# A nanobody against a TIGR02444 family protein

The target was a TIGR02444 family protein from Gammaproteobacteria. Its site lay across helices, where aromatic and aliphatic side chains sat beside a stretch of charged ones.

Target sequence: MCADLWSFALSTYTRPGVEAACLRLQEQGADVCLLLCGAWLEQRGVGCVPERMQALQQIARPWQMQVIEPLRRVRVQWRELAQQDESLAALRERVKALELDAERQLLARLEALVLGWQAGDGVGQPQWLERLATEDAANLDPDALQQLRVEVTGT

Starting nanobody, numbered sequentially along the chain rather than by an antibody scheme: ELQLVESGGGLVQAGGSLTVSCAASGFTISDYDTGWSRQAPGKERELVAYISSDGITNYEDTVKGRFTISRDNAKNTLYLQMNSLKPEDTAMYYCARLGPLFRKVFYWGQGTQVTVSG

Predicted structure:
């Protein structure tokens, strides 16, 4: 049982096919930290309503656009260059660490927002995952989203 | 199908040397950060060495200078050369892959036992 969002995210990520599904969704523009937060809220019985979705998005979108995505872009762009430049490879390791810290910080901010949301109150829809995913991206791979759904539901 | 097969463990005297190896299939080791973790009896697994996709190595302080991680990309195989072994190095050694998201450590093998007698 995962008492916090970070632990839940790590545990869920190790389930069969979830790593591949999350990477595919991320390439298509989805915020995987936000999706895993949604899955955590489902496990807790917290209902999905537009007001709650908007509150999560208002935290997640600026952090993704201004912090995580710039770091990720640097990490990706340096991959080939770093293979032939040892000093750049060392810098790239530090960028990978910064990207991880930024992801953990996002999850911490989302967790802090949702602490006041009551589990099992019967308000809202039970599925966060699909609603969060479709709000952010029009062309997500439905097989990847279904794989993530299957593994979250089978907890 | 992803597999990691560890081998090369055994019994060795304190101060001795041993090399463990890990044959990977189902993924290309040079595309990922890969490494070695160990689990002593009653303890949690701890990552002791890794080599990044770019070839940068990292070591836990208690093994730095004694252990050397390397890989053979043509054989898709990861190695850990362990020198100056101590009884506290006794553990089950696991080959590991670090995932691109959250740098989560994944294990798919059974491990190989290293026992260091004083």
């Amino acid at each position: 049982m995962c008492a916090d969002l970070w632990s839940f995210a790590l545990s869920t990520y190790t389930r069969p096919g979830v790593e591949a599904a999350c990477l595919r969704l991320q390439e298509q523009g989805a915020d995987v930290c936000l999706l895993l937060c949604g899955a955590w809220l489902e496990q807790r019985g917290v209902g999905c309503v537009p007001e709650r979705m908007q509150a999560l998005q208002q935290i997640a979108r600026p952090w993704q656009m201004q912090v995580i995505e710039p770091l990720r872009r640097v990490r990706v762009q340096w991959r080939e260059l770093a293979q032939q430049d040892e000093s750049l490879a060392a810098l790239r390791e530090r960028v990978k660490a910064l990207e991880l810290d930024a992801e953990r910080q996002l999850l911490a901010r989302l967790e802090a927002l949702v602490l006041g949301w009551q589990a099992g109150d019967g308000v809202g829809q039970p599925q966060w995952l699909e609603r969060l995913a479709t709000e952010d991206a029009a062309n997500l791979d439905p097989d990847a989203l279904q794989q993530l759904r299957v593994e979250v539901t089978g907890t | 199908e992803l597999q990691l097969v560890e081998s090369g463990g055994g019994l060795v005297q304190a101060g001795g040397s041993l090399t463990v190896s890990c044959a990977a299939s189902g993924f290309t080791i040079s595309d990922y950060d890969t490494g070695w973790s160990r689990q002593a009896p009653g303890k949690e697994r701890e990552l002791v060495a890794y080599i990044s996709s770019d070839g940068i190595t990292n070591y836990e302080d208690t093994v730095k200078g004694r252990f050397t991680i390397s890989r053979d990309n043509a054989k898709n195989t990861l190695y850990l050369q362990m020198n100056s072994l101590k009884p506290e190095d006794t553990a089950m050694y696991y080959c590991a892959r670090l995932g691109p998201l959250f740098r989560k450590v994944f294990y798919w093998g059974q491990g190989t036992q290293v026992t260091v007698s004083g």

All structures and outcomes here were computed, and none was confirmed by experiment.

## CDR3 and the edge of CDR2

The edit p.Arg103Trp likely made a far looser binder than the starting design, which remained the incumbent. In CDR3, Arg103 had rested against target Leu100, despite the like charge of target Lys96 nearby. With tryptophan, the nanobody could not be placed reliably.

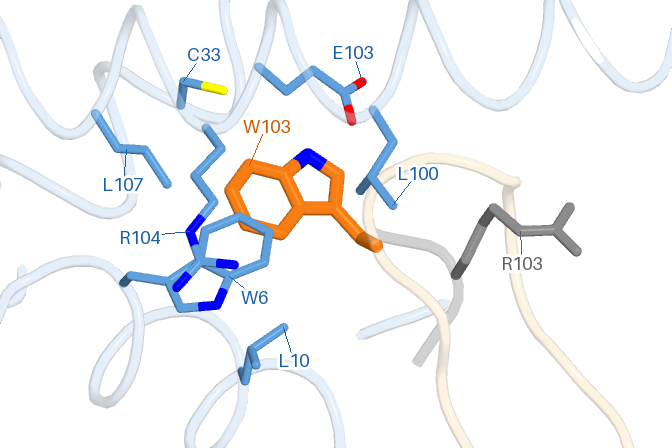
The p.Arg103Trp variant is overlaid on the earlier pose, with the old side chain gray, the new one orange and target residues, including Trp6, Leu100 and Glu103, blue. These views use one predicted model apiece and draw its polar contacts as dashes; the text counts only contacts that most of the models share.

With p.Tyr50Asn in place, predicted binding fell sharply. Tyr50 of CDR2 had donated a hydrogen bond to target Glu93. Asparagine may be too short to reach it, though the design gave no dependable pose to check.

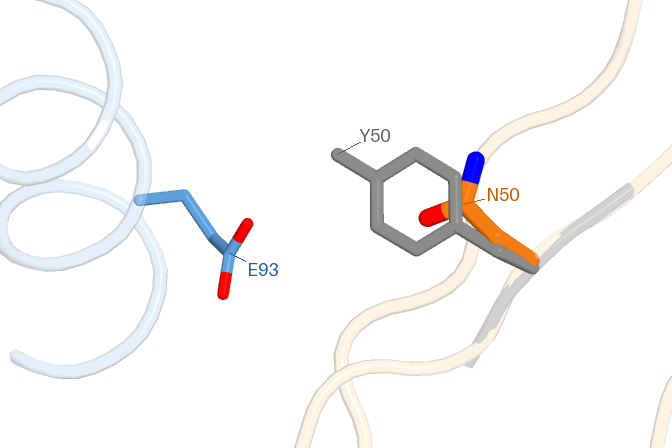
The p.Tyr50Asn variant is overlaid on the earlier pose beside target Glu93.

Introducing p.Leu101Ser was predicted to lower binding greatly. Leu101 of CDR3 had nestled against target Tyr13, Cys22 and Leu23, with its backbone hydrogen-bonded to Tyr13. The new complex was uncertain, but a small polar serine would presumably cover that greasy patch poorly.

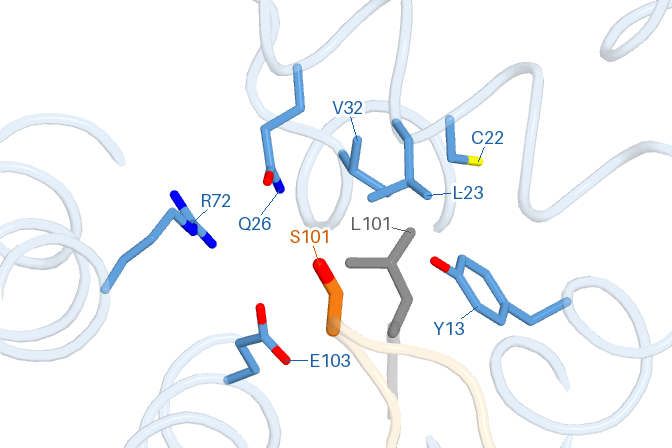
The p.Leu101Ser edit is shown among target residues including Tyr13, Cys22 and Leu23.

With p.Lys104Ile installed, the design was expected to be a superior binder, and it became the incumbent. Lys104 had lain across target Leu10, Tyr13 and Thr14 without a salt bridge, and isoleucine kept Leu10 and Tyr13. Binder Leu101 gained target Val32 but lost its backbone hydrogen bond, while binder Phe102 reached target Leu107. This largely nonpolar surface probably preferred an uncharged partner.

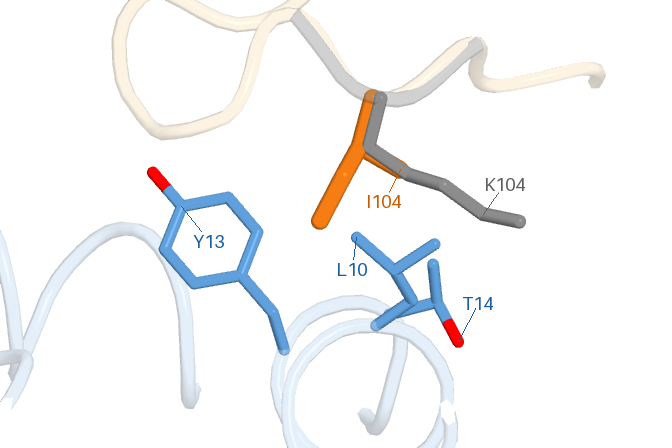
The p.Lys104Ile edit is shown against target Leu10, Tyr13 and Thr14.

Relative to that incumbent, p.Arg103Pro likely loosened binding a great deal. No trustworthy pose emerged. Proline removed the long side chain that had met target Leu100, and its ring may also have distorted CDR3.

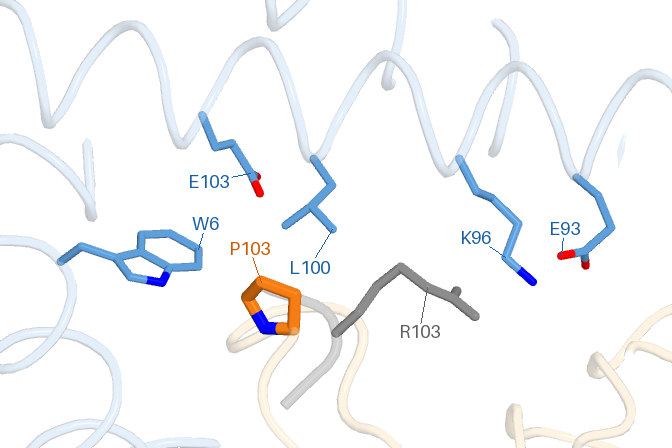
The p.Arg103Pro variant is overlaid on the earlier pose near target Lys96, Leu100 and Glu103.

## Around target Arg92, Glu93 and Lys96

With p.Asp33Pro in CDR1, modelled binding dropped steeply. Asp33 had formed a salt bridge with target Lys96, although it also sat near target Glu93. The variant had no reliable placement, so I could not separate the lost charge from proline's effect on the backbone.

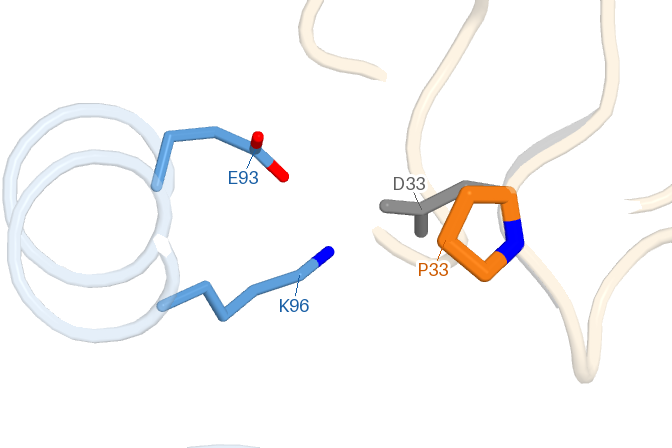
The p.Asp33Pro variant is overlaid on the earlier pose beside target Glu93 and Lys96.

Introducing p.Ser53Asp raised predicted binding, and the edit was carried forward. Ser53 of CDR2 had only grazed target Arg92 and Lys96, whereas aspartate formed salt bridges with both and with target Arg79. Binder Asp31 also paired with Arg79. The attraction to this basic cluster apparently outweighed both the closeness of target Glu93 and the loss of its hydrogen bond from binder Tyr50.

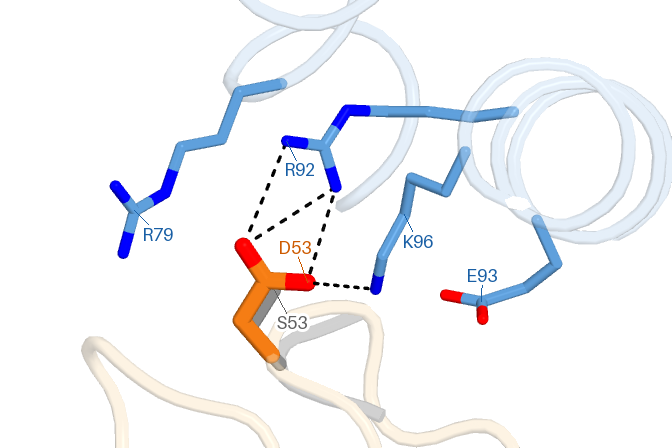
The p.Ser53Asp edit is shown with target Arg79, Arg92, Glu93 and Lys96.

Carrying p.Arg103Ser, the nanobody was predicted to be a far inferior binder. Serine removed the positive charge near target Lys96, but presumably also the reach to target Leu100, and no credible pose resulted. Relieving that repulsion was evidently not enough.

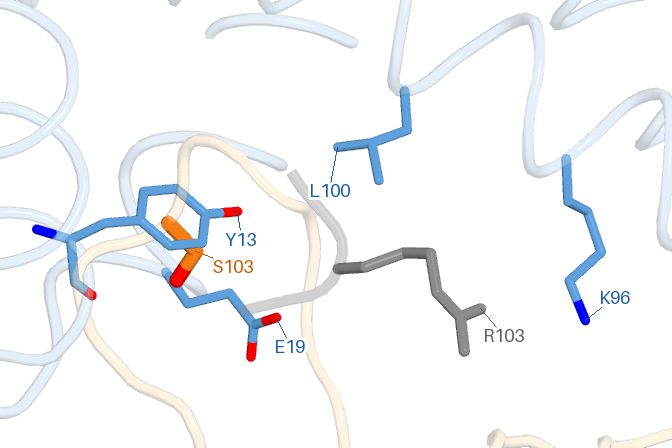
The p.Arg103Ser variant is overlaid on the earlier pose with target Tyr13, Glu19, Lys96 and Leu100.

The edit p.Ile56Ser likely made a much tighter binder, which took over as the incumbent. Ile56 of CDR2 had leaned on target Ala89 and Glu93, which serine scarcely brushed. Binder Tyr50 regained its hydrogen bond to Glu93, binder Ser52 switched its own from Glu93 to target Lys96, and binder Asp53 lost both its Lys96 bridge and its unfavorable approach to Glu93. My reading was that removing a bulky hydrophobe let the polar neighbors settle more comfortably.

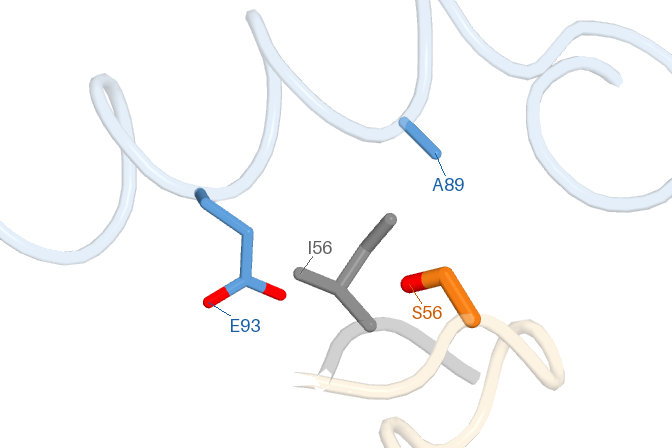
The p.Ile56Ser edit is shown beside target Ala89 and Glu93.

With p.Arg103Lys in place, computed binding fell far below the incumbent's. Arg103 by then lay against both Lys96 and Leu100 of the target. Lysine kept the charge and the Leu100 contact but stopped packing against Lys96, which regained its bridge to binder Asp53. These modest changes did not explain so large a loss.

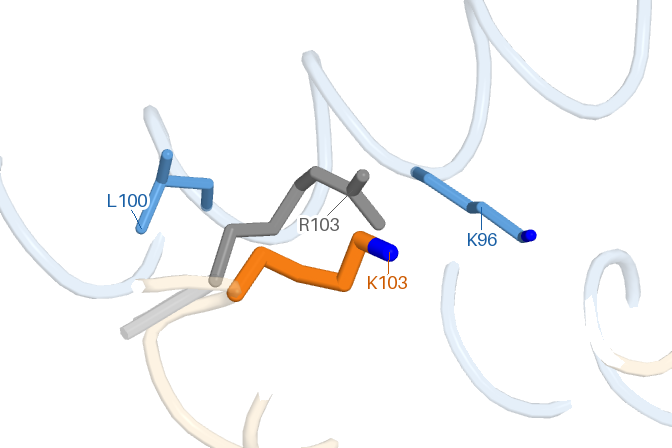
The p.Arg103Lys edit is shown with target Lys96 and Leu100.

Introducing p.Asp53Gln was expected to lower binding severely. The incumbent's Asp53 bridged target Arg79 and Arg92, which a neutral amide cannot do by charge. That was the probable cause, although the variant's pose was unresolved.

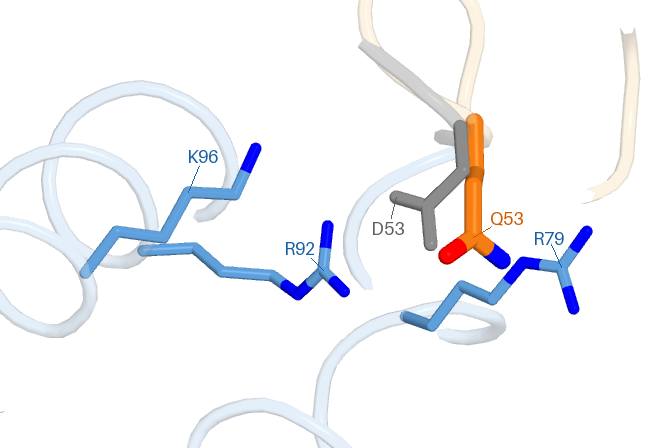
The p.Asp53Gln variant is overlaid on the earlier pose near target Arg79, Arg92 and Lys96.

## The hydrophobic patch and its charged flank

With p.Ile104Phe installed, the design was predicted to be a roughly equivalent binder, so isoleucine stayed. The incumbent's Ile104 touched target Leu10, Tyr13 and Thr14; phenylalanine gave up Thr14 and added Trp6 and Ala9. Meanwhile binder Phe102 traded target Leu10 for Val32, and binder Leu101 lost target Glu103. The gains and losses seemed to cancel, suggesting room for either hydrophobe.

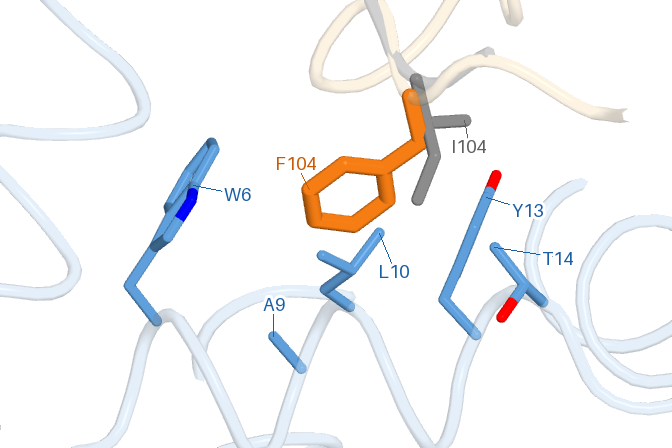
The p.Ile104Phe edit is shown against target Trp6, Ala9, Leu10, Tyr13 and Thr14.

The edit p.Asp53Thr likely left the binder far looser than the incumbent. It yielded no convincing complex. Threonine is near aspartate in size but, like glutamine, neutral, which again pointed to charge as what target Arg79 and Arg92 needed.

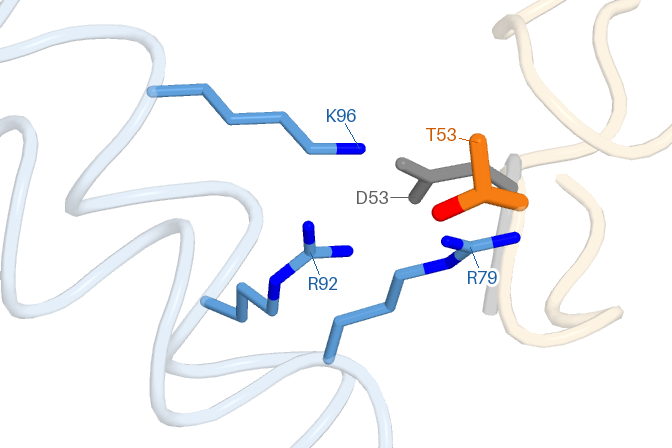
The p.Asp53Thr variant is overlaid on the earlier pose beside target Arg79, Arg92 and Lys96.

With p.Phe102Val in CDR3, predicted binding fell heavily. The phenyl ring had sat among target Trp6, Leu10, Tyr13, Cys33, Leu36, Glu103 and Leu107, and the residue's backbone had hydrogen-bonded to Glu103. Valine retained only Tyr13, and binder Leu101 also lost Glu103. The smaller side chain probably left this pocket mostly empty.

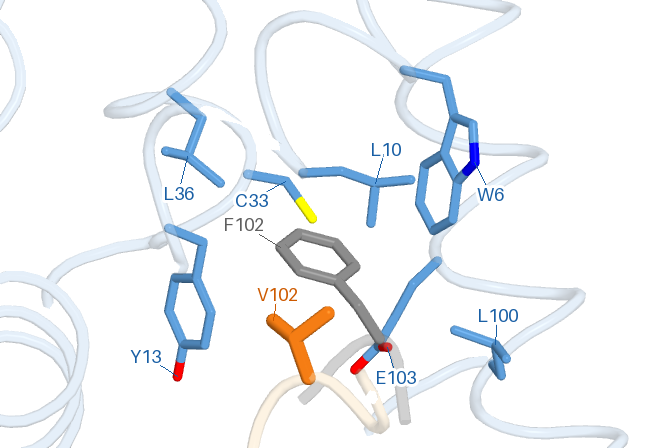
The p.Phe102Val edit is shown among target residues including Trp6, Leu10, Tyr13, Cys33 and Leu36.

Introducing p.Asn58Lys greatly lowered modelled binding. Asn58 of CDR2 had rested on target Glu93, yet lysine formed no salt bridge there. The pose shifted, and the new side chain found no lasting partner. The basic target residues around Glu93 may have disfavored another positive charge.

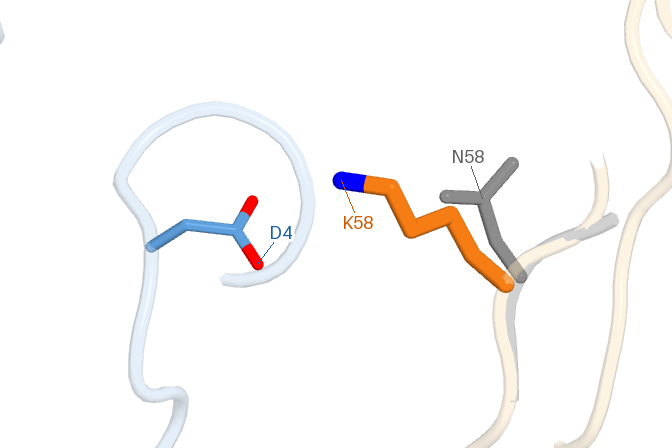
The p.Asn58Lys edit is shown with target Asp4, with the old binder overlaid on the new pose.

With p.Arg103Tyr installed, the nanobody was expected to be a much inferior binder. Tyrosine lay against target Arg75 and Lys96 and hydrogen-bonded to Arg75, but lost target Leu100. Taken with the other replacements, this suggested that arginine's length and flat guanidinium group suited the span across Lys96 and Leu100.

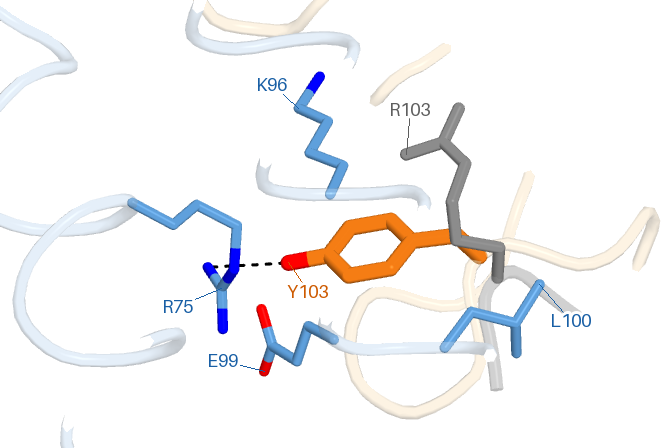
The p.Arg103Tyr edit is shown with target Arg75, Lys96, Glu99 and Leu100.

## The whole interface

The best design combined p.Lys104Ile, p.Ser53Asp and p.Ile56Ser. It was predicted to bind far better than the starting nanobody, with a confidently modelled interface.

Final sequence: ELQLVESGGGLVQAGGSLTVSCAASGFTISDYDTGWSRQAPGKERELVAYISDDGSTNYEDTVKGRFTISRDNAKNTLYLQMNSLKPEDTAMYYCARLGPLFRIVFYWGQGTQVTVSG

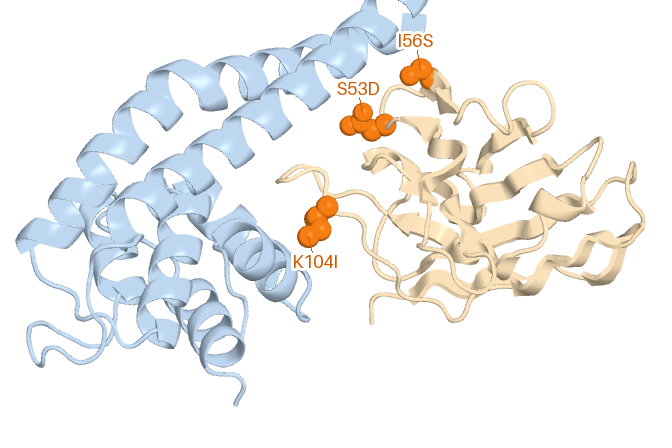
The final complex is shown with the target pale blue, the binder pale orange and the side chains that differ from the start as orange spheres.

The predictions favored a hydrophobic CDR3 over the patch around target Tyr13, with leucine at binder position 101, a pocket-filling phenylalanine at 102, and isoleucine or phenylalanine at 104. Position 103 wanted arginine, and even lysine was a poor substitute.

On the charged flank, they favored aspartate at binder position 53, facing target Arg79 and Arg92, and a small polar residue at 56. They also favored keeping binder Asp33 opposite target Lys96, and binder Tyr50 and Asn58 against target Glu93, although each was compared with only one alternative. They argued against shrinking the CDR3 hydrophobes or Tyr50, neutralizing Asp53, placing lysine at 58, or putting proline at 33 or 103.